The target was a nuclear transport factor 2 family protein from Nitrospirota: MSATNLQQRLEDLLSHIRQGKVIEAMNEFYDTDTVMQDNANPPTKGLAANIEREKQFMNGVKEWKGFHVTATGIGDNTTFYESAMDFIATNGQPVHMEQTSVAKWKNSKIVHERFYYDTGKRAS

The starting binder was an antibody Fv: VH: QVQLVQSGAEVKKPGASVKVSCKGSGYFSPYANIHWVRQAPGQRLEWIGEIDPQYDETYYNQKFKGRVTLTVDISASTAYMELSSLRSEDTAVYYCARSPNFFGTGGGLDVWGQGTLVTVSS VL: DVVMTQSPLSLPVTPGEPASISCRSSQSLVLRNGKNGLNWYLQKPGQSPQLLIYGASNRASGVPDRFSGSGSGTDFTLKISRVEAEDVGVYYCMQTWSISLTFGQGTKVEIK

Folding the sequences together gives this model.
């Protein structure tokens, strides 16, 4: 997959997310057997399981505030982006989250994505 | 609207174990942690531990480590706290409570169960 | 463990008057994001605790605006601008800076 084609796929993906079309994006850009992982936690295998997980996240959101991409990068069948998202949780608490995505692509679909972010937890 | 409903009061002898259940009425999210907090008569609130159901990850107050086990049955929307080797000092009301866990961010304990009185007497 | 110390432990009030409760921690509660890992709870007589304030100064959903929280680092204050009869109970601060959460002793607010 050329770097130009991969850059366009990333931009289209990010456009869907920015518009709040996250489930549509997962169906369009992710492989049926995709694996998604947060930090060093156990991965979630399969598109259906990951869509369910995303729906559970969305059920906890009262008000979406924004999604902002601050940097992108392209490697060999690999996309990188840094982003910030902001939302109000159903309990009224504002959430601000900064993360990096590293995604591996095959046949124009994401087969593996790992998100990196600071949990804010303190070692003690 | 989420509610947490706990199992009924328990009377136990010293050395026994107790298992308290905490059922969520609307939702057990992988994006919320379940905490357990107890209150002995006339005493302050005391945190026992928490469980992240998404990753089956537990954190315990060191005072209780080795005697307490936290579990979740996601399909039943039920959390459990099991406390073993009971002593009279474990007589308390035991609460479950929920906190948000969006991407590891924690919030306050925003939903509490009604409490379960556990009495340990010979 | 992070030790949480409340003052006063007993606070008799007259309805309509202000009330103020202090909470001190044995170490700074400033999180890596610059916010404070400090929450306030009210336990009314015969009830479970309820969240009042999170992050030192943010009111939880449904909490009246007569409740306010302030402070940073090691010193925190909960204020009730005009106490109502329904505000009686025990107020607890709790730190969330550490993995192991700890509560203050509680402050019993009662009508005199």
């Amino acid at each position: 997959m050329s770097a130009t084609n991969l850059q366009q796929r990333l931009e289209d993906l990010l456009s869907h997310i920015r518009q709040g079309k996250v489930i549509e994006a997962m169906n369009e850009f992710y492989d049926t057997d995709t694996v998604m992982q947060d930090n060093a936690n156990p991965p979630t295998k399969g598109l259906a399981a990951n869509i369910e997980r995303e729906k559970q996240f969305m059920n906890g959101v009262k008000e979406w505030k924004g999604f902002h991409v601050t940097a992108t990068g392209i490697g060999d069948n690999t996309t990188f982006y840094e982003s910030a998202m902001d939302f109000i949780a159903t309990n009224g608490q504002p959430v601000h989250m900064e993360q990096t995505s590293v995604a591996k692509w095959k046949n124009s679909k994401i087969v593996h994505e790992r998100f990196y972010y600071d949990t804010g937890k303190r070692a003690s | 609207q989420v509610q947490l409903v706990q199992s009924g009061a328990e009377v136990k002898k010293p050395g026994a174990s107790v298992k308290v259940s905490c059922k969520g009425s609307g939702y057990f999210s992988p994006y919320a942690n379940i905490h357990w907090v107890r209150q002995a008569p006339g005493q302050r609130l005391e945190w026992i531990g928490e469980i992240d159901p998404q990753y089956d990850e537990t954190y315990y107050n060191q005072k209780f480590k080795g005697r307490v086990t936290l579990t979740v049955d996601i399909s039943a929307s039920t959390a459990y706290m099991e406390l073993s080797s009971l002593r009279s000092e474990d007589t308390a009301v035991y609460y479950c409570a929920r906190s948000p866990n969006f991407f590891g961010t924690g919030g306050g304990l925003d939903v509490w169960g009604q409490g379960t009185l556990v009495t340990v007497s010979s | 463990d992070v030790v949480m110390t409340q003052s006063p432990l007993s606070l008799p009030v007259t309805p309509g008057e202000p009330a103020s409760i202090s909470c001190r921690s044995s170490q700074s509660l400033v999180l890596r994001n610059g916010k404070n890992g400090l929450n306030w709870y009210l336990q009314k007589p015969g009830q479970s605790p309820q969240l009042l304030i999170y992050g030192a100064s943010n009111r939880a959903s449904g909490v009246p605006d007569r409740f306010s929280g302030s402070g940073s680092g090691t010193d925190f204050t909960l204020k009730i601008s005009r106490v109502e009869a329904e505000d009686v109970g025990v107020y607890y601060c709790m730190q969330t800076w550490s993995i192991s959460l700890t509560f203050g002793q509680g402050t019993k607010v009662e009508i005199k």

The site comprised a helix (Arg53 to Gly60), a neighboring strand surface (Met85 to Met97) with a loop at Asn91, a loop at Asn41 and the C-terminal tail (Tyr117 to Ser124). Antibody residues are prefixed HC (heavy chain) or LC (light chain) and numbered sequentially along each chain; unprefixed residues belong to the target. All structures, and all gains, losses and neutral effects, were computed rather than measured. Each mutant was built on and compared with the best design so far, termed the template.

## Mutant 1

LC Arg32→Ser replaced a CDR-L1 residue that formed a salt bridge with Asp118. Predicted binding was impaired, and the template was kept. The antibody could not be placed reliably, suggesting that the charge pair helped anchor the starting design to the tail.

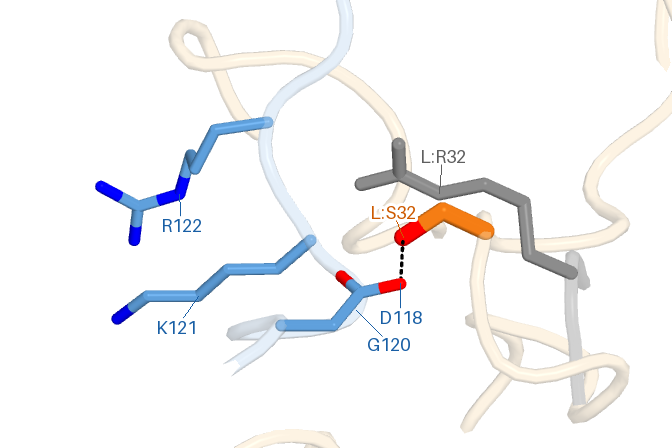
LC Arg32→Ser near Asp118, Gly120, Lys121 and Arg122, with the old side chain gray, the new one orange and target residues blue. Here and below, any dashes link polar atoms that lie close in one sampled model; the description keeps to bonds found in a majority of the models.

## Mutant 2

HC Phe102→Asn altered a CDR-H3 residue that lay against Phe57, Gly60, Phe87, Ala89 and Val95. The mutant was predicted to be inferior to the template and was set aside. No dependable binding geometry emerged. A small polar amide probably could not replace an aromatic ring in this nonpolar patch between helix and strands.

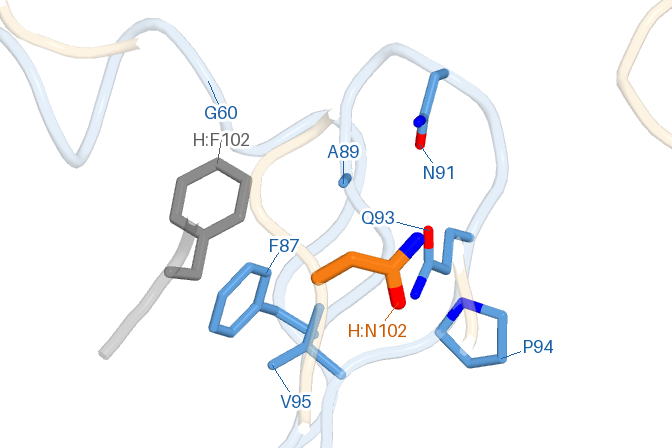
HC Phe102→Asn, superimposed on the template's pose, near Gly60, Phe87, Ala89 and Val95.

## Mutant 3

HC Pro30→Ile + LC Ser98→Ala changed a CDR-H1 residue resting on Gln56 and a CDR-L3 residue that grazed Ser124. The pair made for a far better predicted binder and became the template.

HC Ile30 packed against Arg53 and Gln56, and its backbone hydrogen-bonded to Gln56. LC Ala98 only brushed Arg122 and Ala123, while HC Tyr59 lost its hydrogen bond to Lys121. Replacing proline frees a backbone amide and may have improved the fit to the helix, although neither substitution was tested alone.

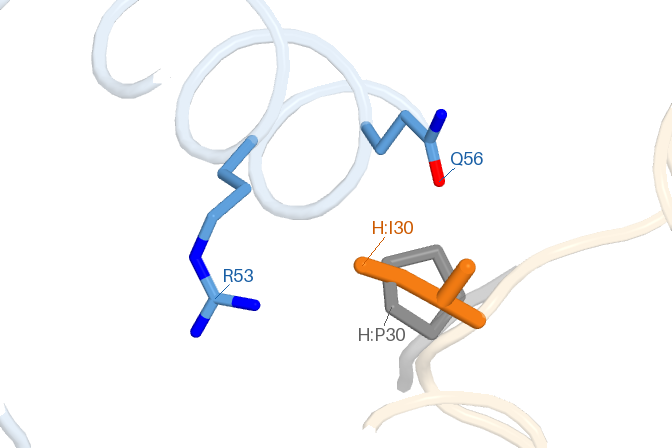
HC Pro30→Ile beside Arg53 and Gln56.

## Mutant 4

HC Gln54→Trp enlarged a CDR-H2 residue that leaned on Arg53. Computed binding was impaired, so the substitution was dropped. The indole contacted Thr44 and Arg53, HC Tyr31 and HC Tyr55 gained interactions with Arg53, and HC Phe103 reached Phe87. These added contacts did not explain the decline.

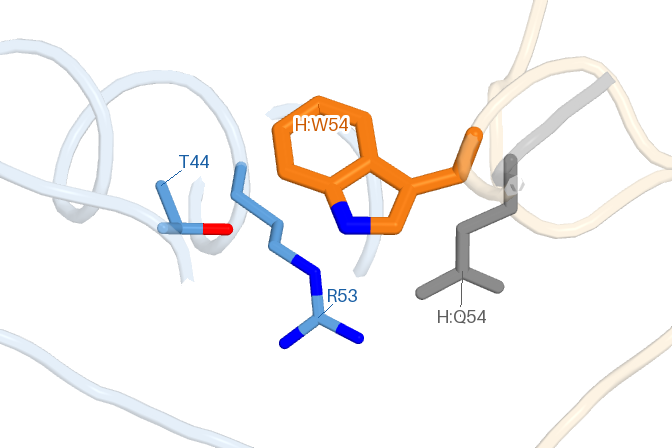
HC Gln54→Trp beside Thr44 and Arg53.

## Mutant 5

HC Pro100→Leu replaced a CDR-H3 residue in marginal contact with Asn91. The mutant was predicted to be superior to the template and succeeded it. Both the leucine and HC Asp110 now packed against Asn91, and the HC Gly107 backbone hydrogen-bonded to Gln93. A longer side chain on a less constrained backbone plausibly let CDR-H3 settle against this loop.

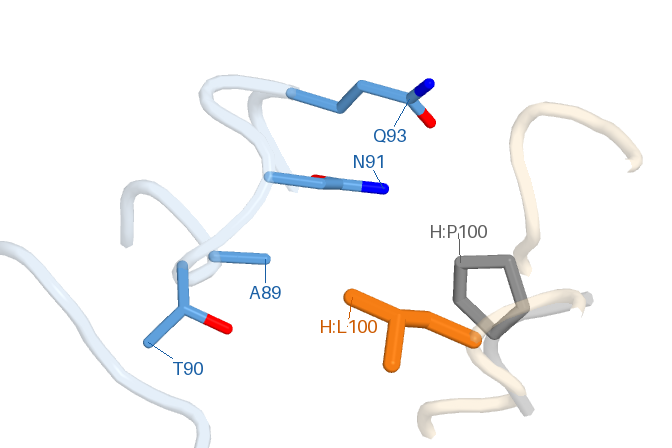
HC Pro100→Leu with Ala89, Thr90, Asn91 and Gln93.

## Mutant 6

HC Glu57→Tyr + HC Phe103→Met + HC Asp110→Ser altered CDR-H2 and CDR-H3. The glutamate had formed a salt bridge with Lys121, the phenylalanine had contacted Phe57, Met85, Phe87, Met97 and Tyr117, and the aspartate had packed against and hydrogen-bonded to Asn91.

The combination made for a far worse predicted binder and was discarded. Its position on the target was uncertain. Loss of the polar interactions may have contributed, but the individual effects could not be separated.

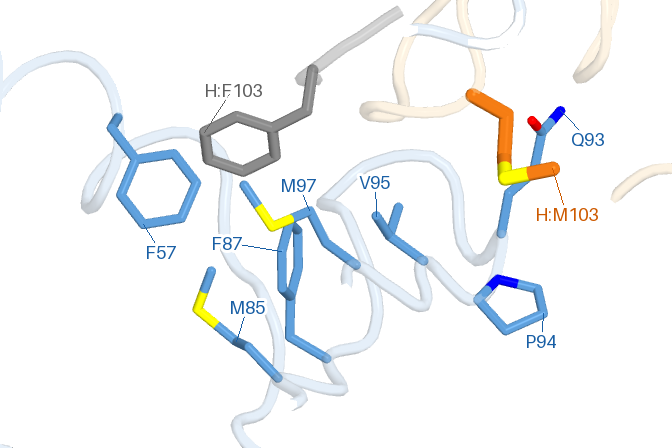
HC Phe103→Met, superimposed on the template's pose, near Phe57, Met85, Phe87 and Met97.

## Mutant 7

HC Phe103→Ala removed the same ring from Phe57, Met85, Phe87, Met97 and Tyr117, this time as a lone substitution. Predicted binding was essentially unchanged, and the template kept phenylalanine. Alanine retained contact only with Met97 and Tyr117. The ring apparently contributed less than its extensive packing implied, which hinted that the other substitutions mattered more in mutant 6.

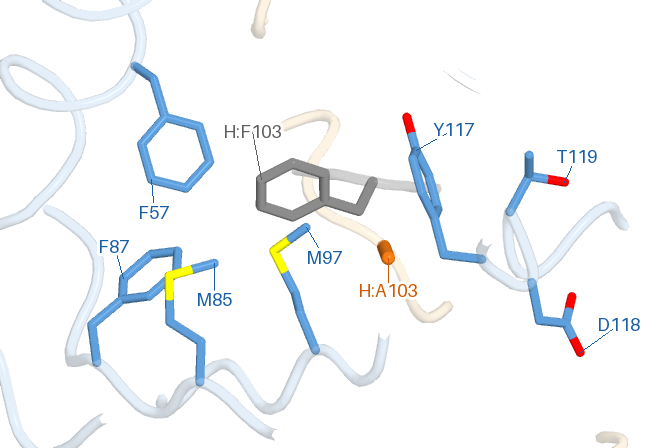
HC Phe103→Ala among Phe57, Met85, Phe87, Met97 and Tyr117.

## Mutant 8

LC Thr96→Glu changed a CDR-L3 residue that scarcely reached Arg122. Modelled binding was superior to that of the template, and the substitution was carried forward. The glutamate formed a salt bridge with Arg122, so the gain likely came from bringing a complementary charge within range of the tail.

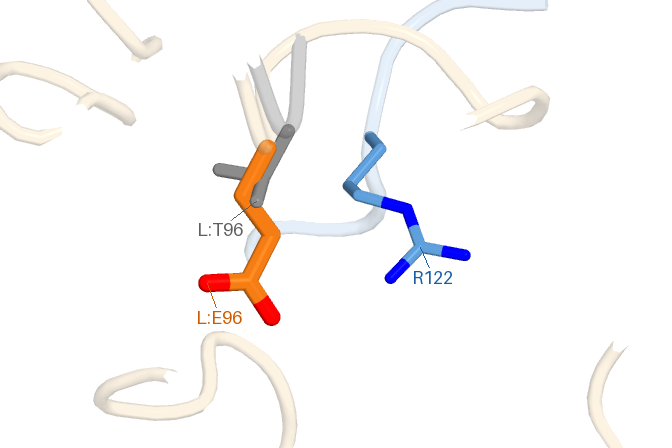
LC Thr96→Glu beside Arg122.

## Mutant 9

LC Glu96→Asp shortened the side chain paired with Arg122. This made for a roughly unchanged predicted binder, and glutamate was retained. Aspartate made only slight contact with Arg122. A nearby negative charge may therefore have mattered more than a closely formed salt bridge.

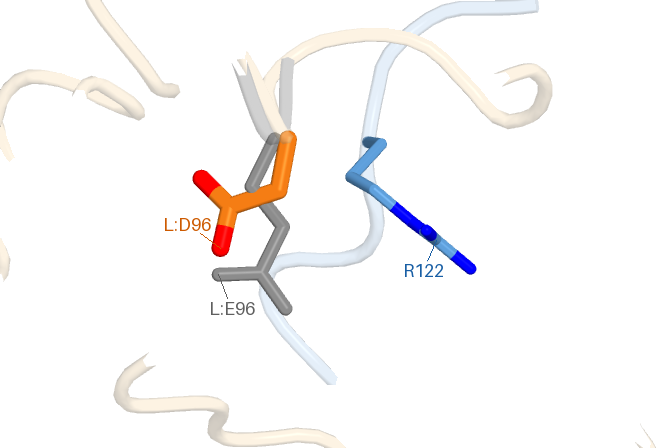
LC Glu96→Asp beside Arg122.

## Mutant 10

HC Ser29→Thr + HC Tyr31→Arg + HC Phe102→Asn changed residues facing the helix. The serine had touched Gln56, the tyrosine Gln56 and Phe57, and the phenylalanine Phe57, Gly60, Phe87, Ala89 and Val95. Predicted binding was severely impaired, and the template stood.

HC Thr29 had no persistent contact, HC Arg31 kept only Phe57, and HC Asn102 kept only Val95. HC Tyr27 and HC Ile30 lost their hydrogen bonds to Gln56, and HC Tyr27 also left Asn59. New hydrogen bonds from HC Tyr55 to Asp38 and Arg53, and from LC Arg32 to the Lys121 backbone, evidently did not compensate. Given mutant 2, the asparagine probably accounted for part of the loss.

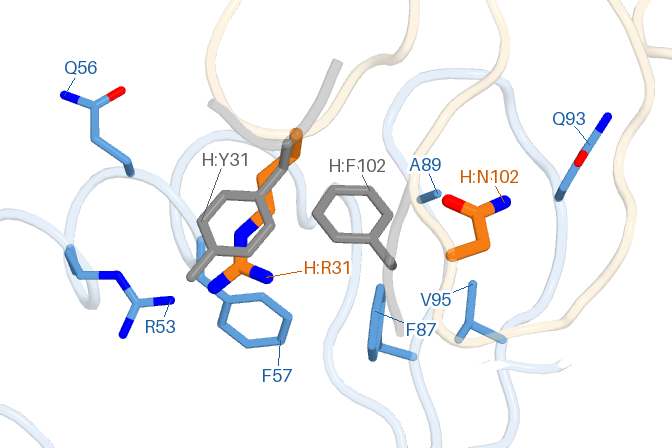
HC Tyr31→Arg + HC Phe102→Asn with Gln56, Phe57, Phe87, Ala89 and Val95.

## Mutant 11

HC Gly106→His + LC Arg32→Ser + LC Ala98→Ser altered positions around the tail. The CDR-H3 glycine had lacked stable contact, the arginine had paired with Asp118, and the alanine backbone had hydrogen-bonded to Arg122. The mutant was predicted to surpass the template and replaced it.

HC His106 hydrogen-bonded to the Gly120 backbone and lay against Arg122, whereas both serines made only glancing contacts. LC Leu31 gained packing with Arg122 and LC Asn33 with Gly120, and HC Thr105 replaced HC Phe102 against Val95. The new tail contacts may have offset the salt bridge whose removal appeared costly in mutant 1, but no single substitution could be credited.

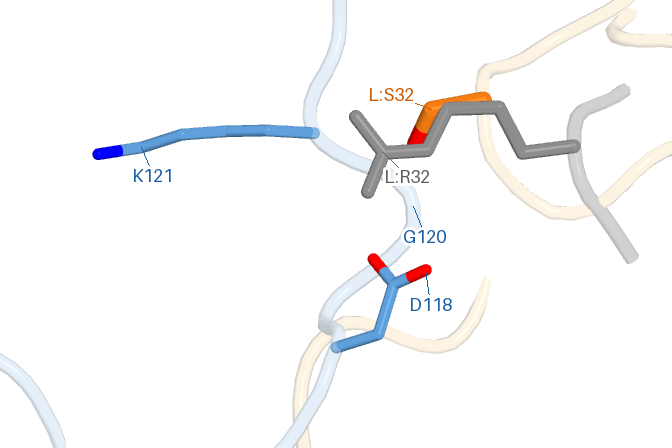
LC Arg32→Ser with Asp118, Gly120 and Lys121.

## Mutant 12

LC Ser98→Glu placed an acid at a position that lightly touched Arg122 and Ala123. It made for a comparable predicted binder and was not adopted. The glutamate rested on Ala123 without pairing with Arg122, and HC Thr105 lost contact with Val95. The added charge seemingly found no useful partner here.

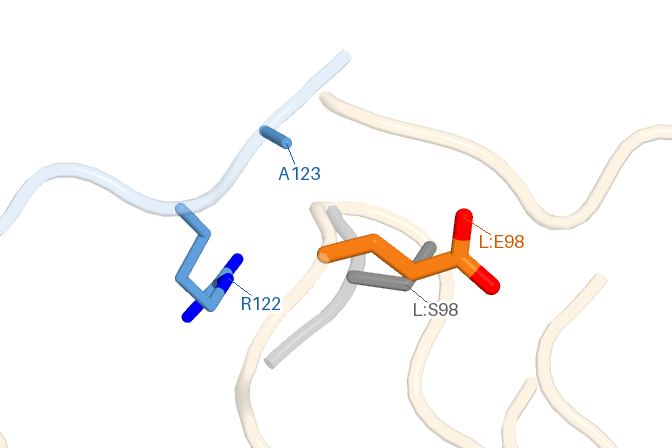
LC Ser98→Glu beside Arg122 and Ala123.

## Mutant 13

In HC Gln54→Arg + HC His106→Tyr + LC Ser98→Ala, the outgoing glutamine had hydrogen-bonded through its backbone to Arg53. The histidine had engaged Gly120 and Arg122, and the serine had skimmed Arg122 and Ala123. Computed binding was impaired, and the template was kept.

HC Arg54 lay against the like-charged Arg53, HC Tyr106 lacked the Gly120 hydrogen bond and only grazed Arg122, and LC Ala98 remained peripheral. HC Asp110 gained packing with Asn91, while HC Thr105 left Val95. Charge repulsion and a looser hold on the tail were both plausible causes.

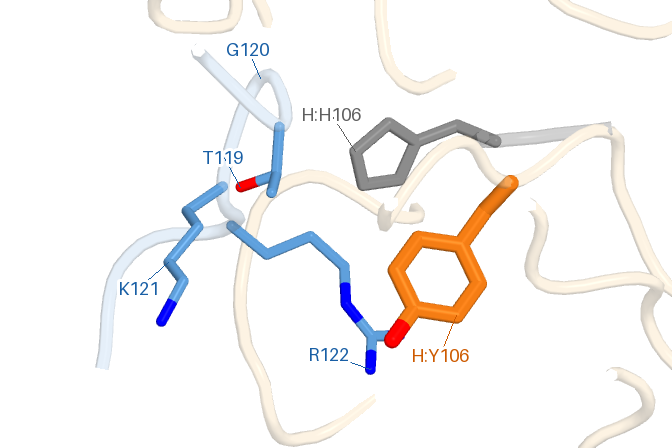
HC His106→Tyr with Thr119, Gly120, Lys121 and Arg122.

## Mutant 14

LC Ser32→Thr added a methyl group to a residue in faint contact with Asp118, Gly120 and Lys121. Predicted binding was on par with the template, which retained serine. Threonine hydrogen-bonded to Asp118 and the Lys121 backbone, perhaps gaining little because such bonds compete with water.

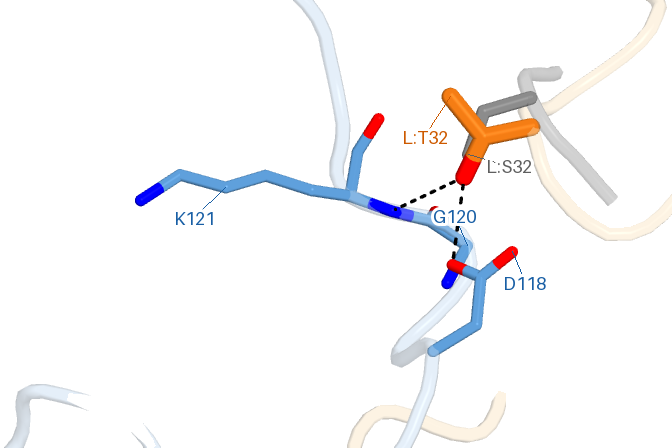
LC Ser32→Thr with Asp118, Gly120 and Lys121.

## Mutant 15

HC Gln54→Glu introduced a negative charge at the residue whose backbone hydrogen-bonded to Arg53. This made for an essentially unchanged predicted binder, and glutamine stayed. The glutamate packed against Arg53 and formed a salt bridge with it, but also approached Asp38. Attraction and repulsion may have cancelled.

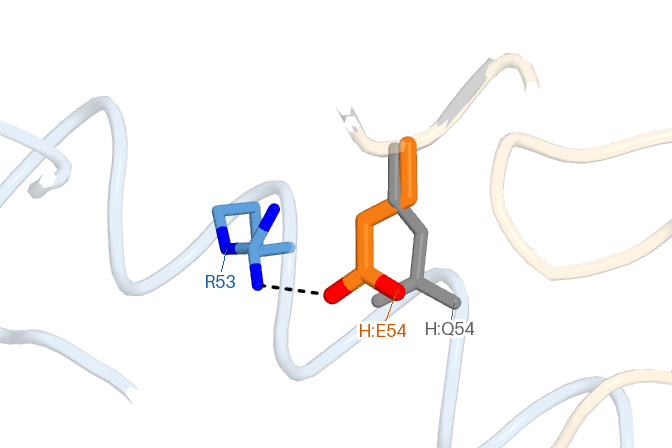
HC Gln54→Glu beside Arg53.

## Final design and site preferences

The best design overall was mutant 11: VH: QVQLVQSGAEVKKPGASVKVSCKGSGYFSIYANIHWVRQAPGQRLEWIGEIDPQYDETYYNQKFKGRVTLTVDISASTAYMELSSLRSEDTAVYYCARSLNFFGTHGGLDVWGQGTLVTVSS VL: DVVMTQSPLSLPVTPGEPASISCRSSQSLVLSNGKNGLNWYLQKPGQSPQLLIYGASNRASGVPDRFSGSGSGTDFTLKISRVEAEDVGVYYCMQEWSISLTFGQGTKVEIK

It was predicted to bind far better than the start, with a confidently modelled interface. It carried HC Pro30→Ile + HC Pro100→Leu + HC Gly106→His + LC Arg32→Ser + LC Thr96→Glu, with LC position 98 restored to serine.

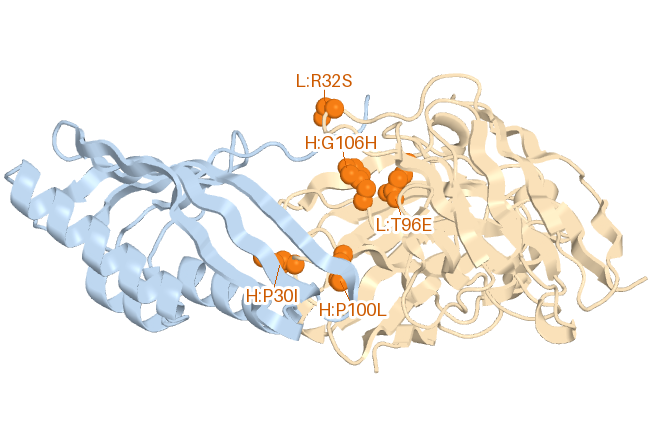
The final complex, with the target pale blue, the binder pale orange and side chains differing from the start shown as orange spheres.

At the helix and strands, the predictions favored nonpolar packing: an aromatic ring at HC 102 against Phe57 and Phe87, with HC Tyr27, HC Ile30 and HC Tyr31 along the helix. At Asn91 they favored leucine over proline at HC 100, accompanied by the hydrogen-bonding HC Asp110. At the tail they favored an acid at LC 96 and the combination containing HC His106. In the final model, HC Glu50 supplied the salt bridge to Arg122, while LC Trp97 and LC Ile99 made backbone hydrogen bonds with Ala123.

HC 103 tolerated alanine, LC 98 glutamate, and LC 32 a small hydroxyl side chain once the tail was otherwise engaged. HC 54 accepted glutamine or glutamate. The predictions disfavored asparagine at HC 102, tryptophan at HC 54, the combination containing HC Arg54 and HC Tyr106, and removal of polar anchors without replacement contacts.